# Design review: a helical minibinder for Gloeobacter ferredoxin

A lone tryptophan marked one end of the site on the target, a ferredoxin from Gloeobacter. From there, a mostly helical surface of leucines, histidines and polar residues ran to a methionine and an isoleucine. The starting binder laid two helices along it. All structures and binding outcomes here were computed, and none was measured.

Target sequence: MDGSQPAGSVQDQMWRCIDLCLSAHHMCLATAMHRIELGGEAADLAQVRLLLDCAELCQTHANLMSRQSEFHVRVSPLCAEACNRAATACEMLKDDPQAQACAKACRLASESCEKMTYAGSALGATA

Starting binder, 74 residues: MDEEKIIILLRLLLQYITSVQASITSVLELAKAKNKGGSDDKDDVERFLKIYKRHKEETKELLERVEKVLEKKK

Each variant was built on and compared with the baseline, the best design up to that point.

## L13I and R47Q

L13I and R47Q in the binder strengthened predicted binding. On helix 1, I13 kept the leucine's contact with target M33 and added target L52, suggesting that its shape suited this hydrophobic patch. On helix 2, Q47 only grazed target W15, where arginine had packed. Binder R54 also gained a hydrogen bond to target S23. Neither substitution was tested alone, and both entered the baseline.

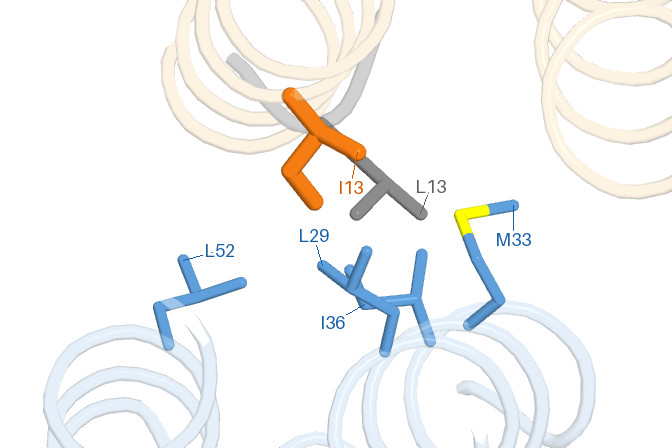
L13I near target L29, M33, I36 and L52, with the old side chain gray, the new one orange and target residues blue. These views use one predicted model apiece and draw its polar contacts as dashes; only those that persist from model to model count as bonds in the text.

## T18I, L30Y and F48R

Grafting T18I, L30Y and F48R onto the baseline greatly loosened its predicted grip. Binder T18 had made no steady contact, L30 had rested on target R67, and F48 on target W15 and S66. No reliable pose emerged to show which change mattered, and the set was dropped.

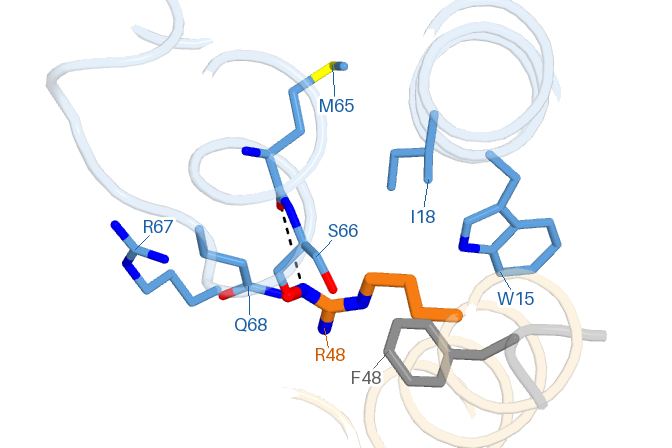
F48R near target W15, I18, M65, S66, R67 and Q68.

## F48R and Y52W

F48R with Y52W was a large loss for predicted binding. On helix 2, R48 met target M14 and I18 instead of W15 and S66, while W52 kept the tyrosine's hydrogen bond to target S66 but not to N63. The binder shifted, and its L10 and I13 lost hydrophobic contacts. The baseline stood.

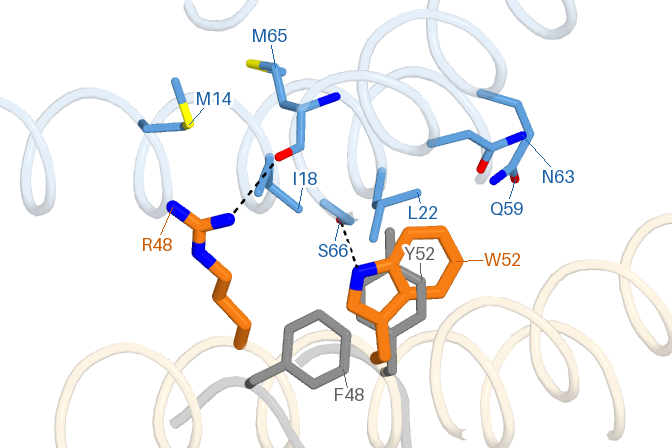
Y52W and F48R near target M14, I18, L22, N63 and S66.

## Y52W

Y52W alone was expected to strengthen binding. Tryptophan retained the packing against target I18 and L22 and the hydrogen bond to S66, and added packing against target A62 and S66. Its larger ring probably filled this space better, outweighing the hydrogen bonds to target N63 lost from binder positions 23 and 52. It joined the baseline, and the result implicated F48R in the preceding loss.

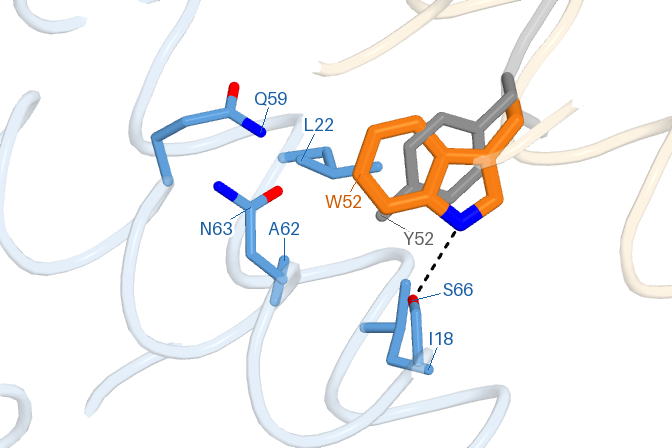
Y52W among target I18, L22, Q59, A62, N63 and S66.

## A31L

Given A31L, the model expected greatly diminished binding. Binder A31, on helix 1, had no steady target contact, and the variant could not be placed reliably, so contacts did not explain the result. Leucine may simply have been too bulky. Alanine stayed.

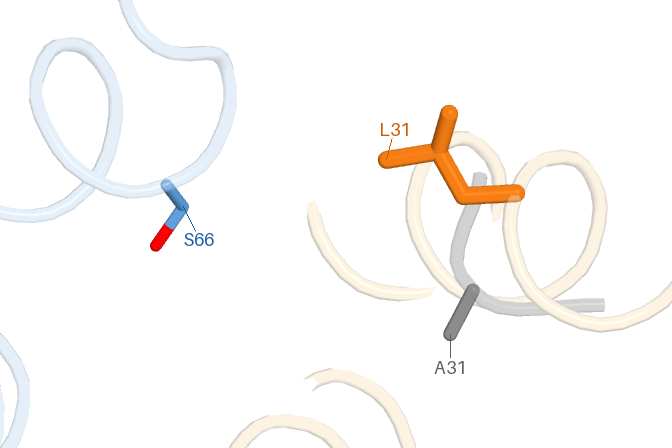
A31L laid onto the baseline's pose, near target S66.

## V27Y, L30S and F48T

The prediction for V27Y, L30S and F48T: a major setback. Binder V27 had only brushed target S66; Y27 reached target R67, which S30 no longer held. T48 still touched target S66 but traded aromatic packing against target W15 for a hydrogen bond. The pose shifted, separating binder L10 from target I36 and binder I13 from target M33. All three were discarded.

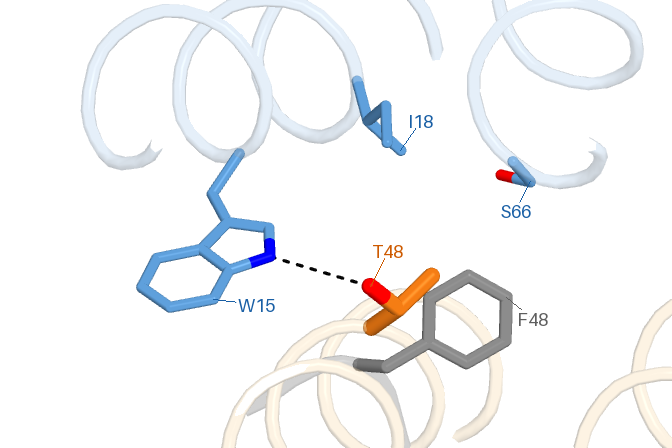
F48T near target W15, I18 and S66.

## Y16H, E58R and L62I

Y16H, E58R and L62I in the binder sharply weakened predicted binding. All three sat mid-interface: Y16 against target L29 and E56, E58 against target H26, and L62 against target H26, L29 and A30. Shrinking a ring, reversing a charge and moving a branch point together left no dependable pose. None was kept.

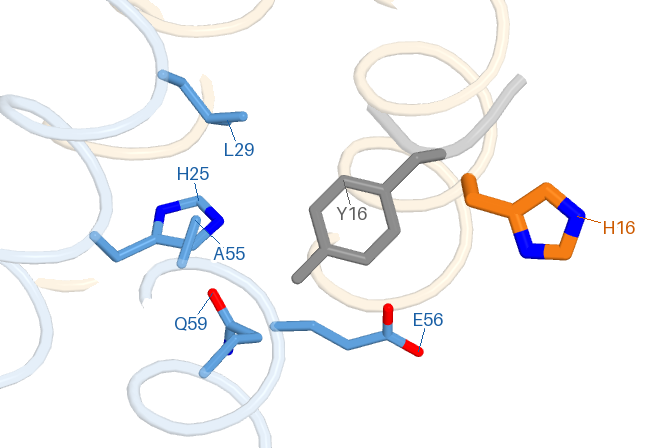
Y16H laid onto the baseline's pose, near target H25, L29, A55, E56 and Q59.

## D44E, W52I and H55T

Adding D44E, W52I and H55T to the baseline greatly loosened its modelled grip. Binder D44, W52 and H55 had hydrogen-bonded to target Q11, S66 and Q59, respectively, and both rings had covered target L22. Removing those rings plausibly undermined helix 2's packing, though no trustworthy pose confirmed it. The variant was set aside.

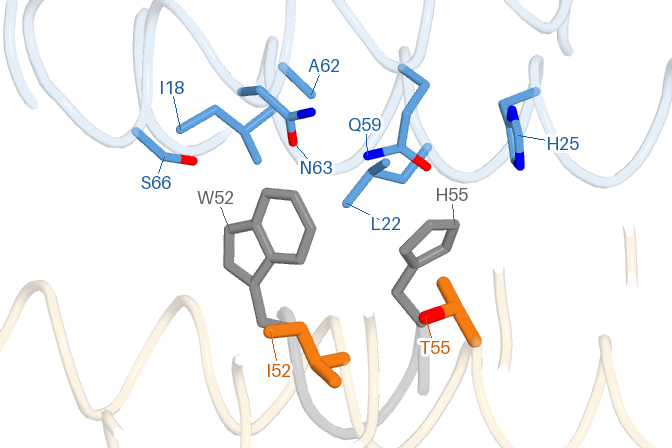
W52I and H55T near target I18, L22, H25, Q59 and S66.

## L9V, K34Q and W52F

L9V, K34Q and W52F together were a heavy loss for computed binding. Binder L9 had touched target V48, and K34 had skimmed target Q68. Phenylalanine could not supply W52's hydrogen bond to target S66, but without a reliable pose the cause remained open. The baseline was unchanged.

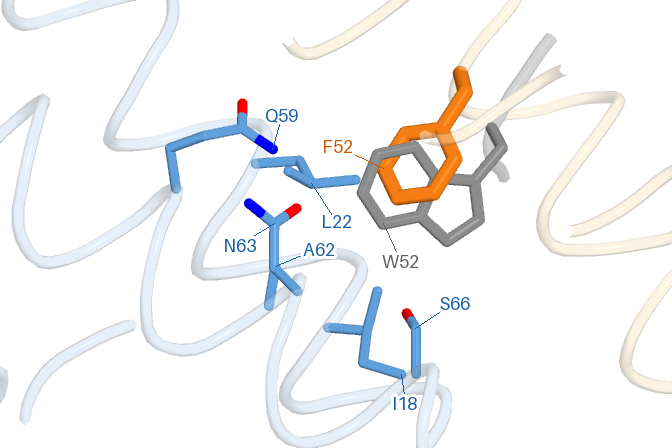
W52F laid onto the baseline's pose, near target I18, L22, A62 and S66.

## Y16W, Q47M and V66M

Y16W, Q47M and V66M were expected to weaken binding severely. In the baseline, Y16 lay against target L29 and E56, Q47 against target W15, and V66 against target M33. The larger side chains at 16 and 66 may have crowded the interface, but the variant's placement was uncertain. It was dropped.

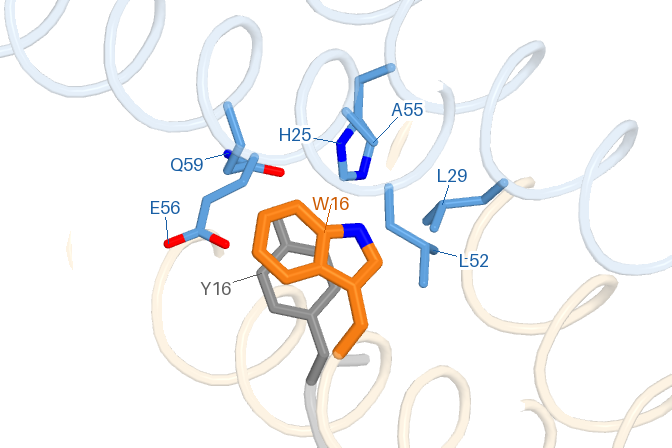
Y16W near target H25, L29, L52, A55, E56 and Q59.

## K34Q

Given K34Q alone, the model expected much poorer binding. No credible pose remained, which the lysine's faint contact with target Q68 did not explain. Its charge, late in helix 1, may have mattered. Lysine stayed, and the earlier loss that included K34Q could not be pinned on L9V or W52F.

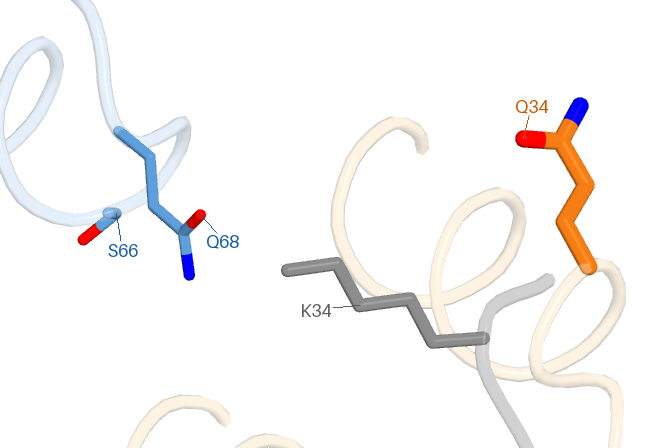
K34Q laid onto the baseline's pose, near target S66 and Q68.

## K5M, L30Y and K73R

The prediction for K5M, L30Y and K73R: an improvement. Y30 preserved the packing against target R67 and added a hydrogen bond to its backbone, which a leucine side chain could not offer. Position 5 still made no steady contact, while R73 just reached target E37. Binder M1 gained a backbone hydrogen bond with target G40, although binder L10 and V69 left target M33. Tyrosine offered the clearest explanation but was not isolated. All three entered the baseline.

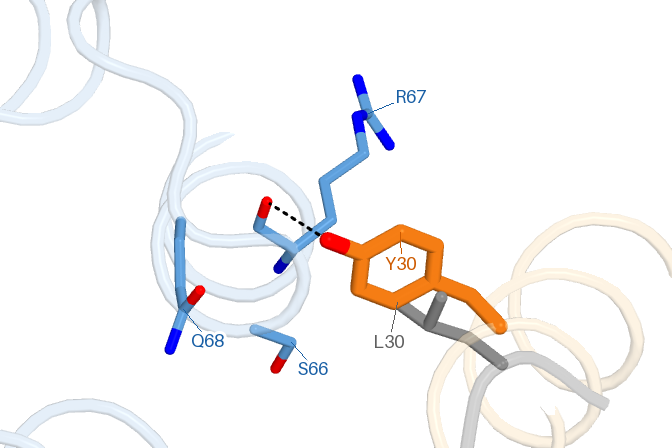
L30Y near target S66, R67 and Q68.

## F48R and E58N

F48R and E58N in the binder greatly weakened predicted binding. N58 still lay against target H26, as glutamate had. Position 48 switched from target S66 to W15, while binder Q47 lost its contact with that tryptophan, perhaps displaced by the arginine. The pair was rejected.

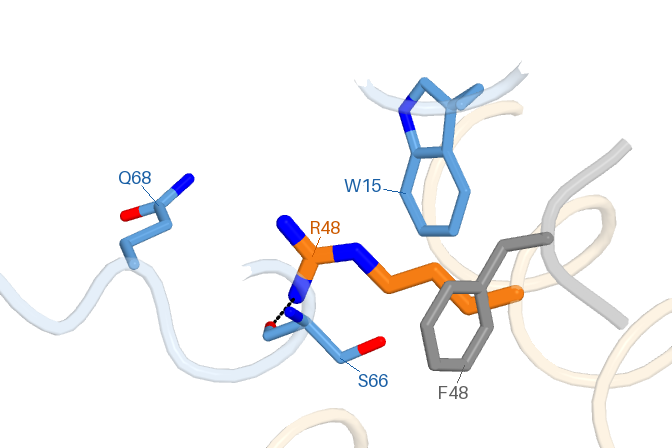
F48R near target W15, S66 and Q68.

## F48R

Grafting F48R alone onto the baseline severely loosened its predicted grip. Phenylalanine had rested against target S66, whereas arginine gave no dependable pose. Every variant replacing F48 had fared far worse, suggesting that this spot suited a large nonpolar ring. Phenylalanine stayed.

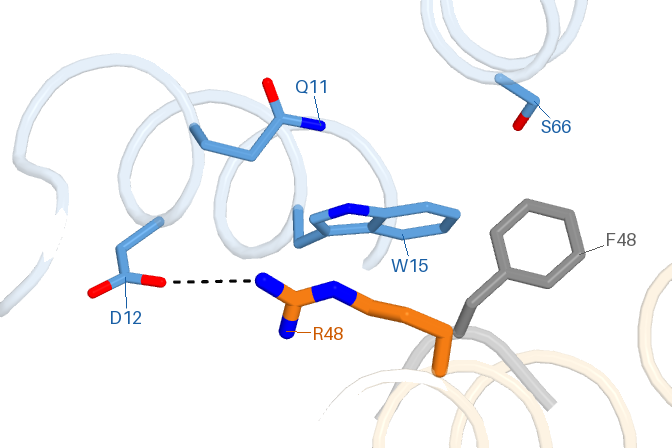
F48R near target Q11, D12, W15 and S66.

## K74S

K74S was roughly neutral for predicted binding. Neither lysine nor serine made steady target contact from the binder's C-terminus, consistent with a position outside the interface. The substitution was not carried forward.

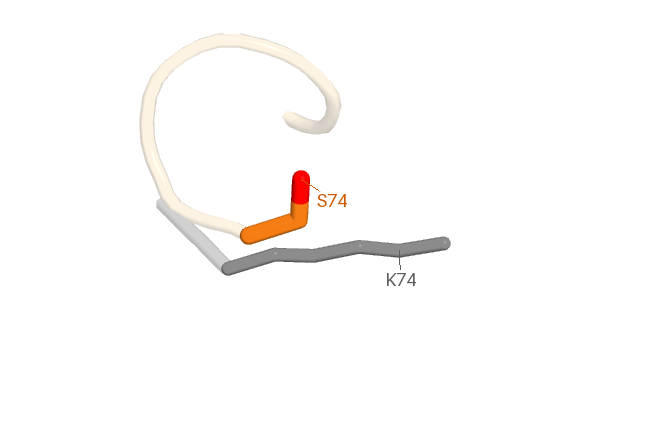
K74S, with no target residue close enough to be drawn.

## L62V

L62V was expected to weaken binding considerably. On helix 2, leucine had nestled among target H26, L29, A30 and M33; valine lost A30 and scarcely reached the others. One carbon shorter, it probably could not span the gap, and a new hydrogen bond from binder Y16 to target H25 did not compensate. Leucine stayed.

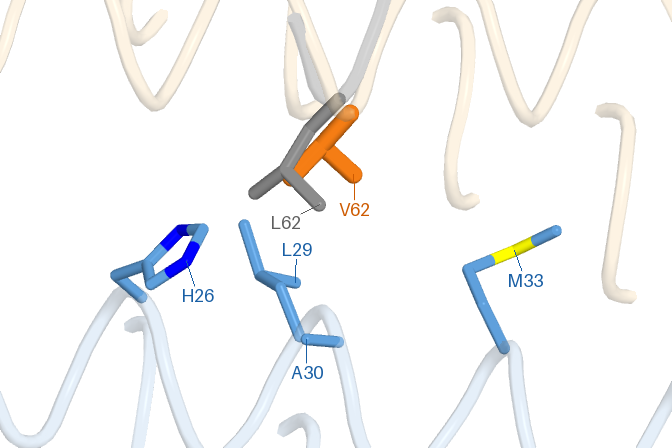
L62V near target H26, L29, A30 and M33.

## The design with K5M, L13I, L30Y, R47Q, Y52W and K73R

The best design carried these six substitutions and was predicted to bind far better than the start, with a confidently modelled interface.

Final sequence: MDEEMIIILLRLILQYITSVQASITSVLEYAKAKNKGGSDDKDDVEQFLKIWKRHKEETKELLERVEKVLEKRK

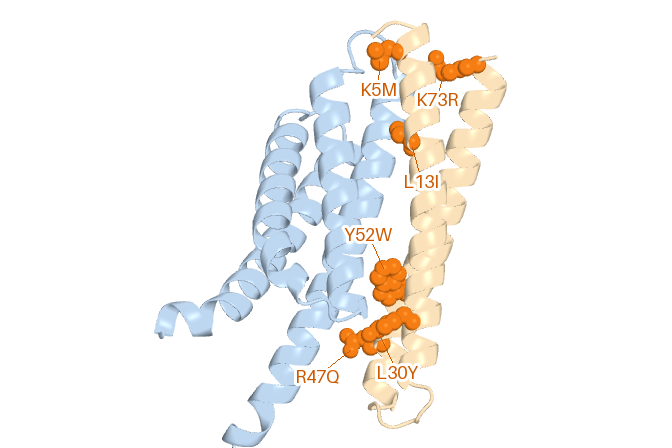
The whole final complex, with the target pale blue, the binder pale orange and side chains that differ from the start as orange spheres.

On binder helix 2, the predictions favored tryptophan at 52, packed among target I18, L22 and A62 and hydrogen-bonded to S66. They also favored phenylalanine at 48 and leucine's reach at 62. Binder H55 hydrogen-bonded to target Q59, while binder R54 and R65 formed salt bridges with target D19 and E37, though their separate contributions went untested.

On helix 1, the favored design set aliphatic residues at 6, 9, 10 and 13 against target M33, I36, L45 and L52, with tyrosines at 16 and 30 against target L29 and R67, respectively. Support for these came only from contacts and combined substitutions.

The predictions argued most directly against arginine at binder position 48, valine at 62, leucine at 31 and glutamine at 34. They favored keeping A31 and K34 even though neither made much contact with the target.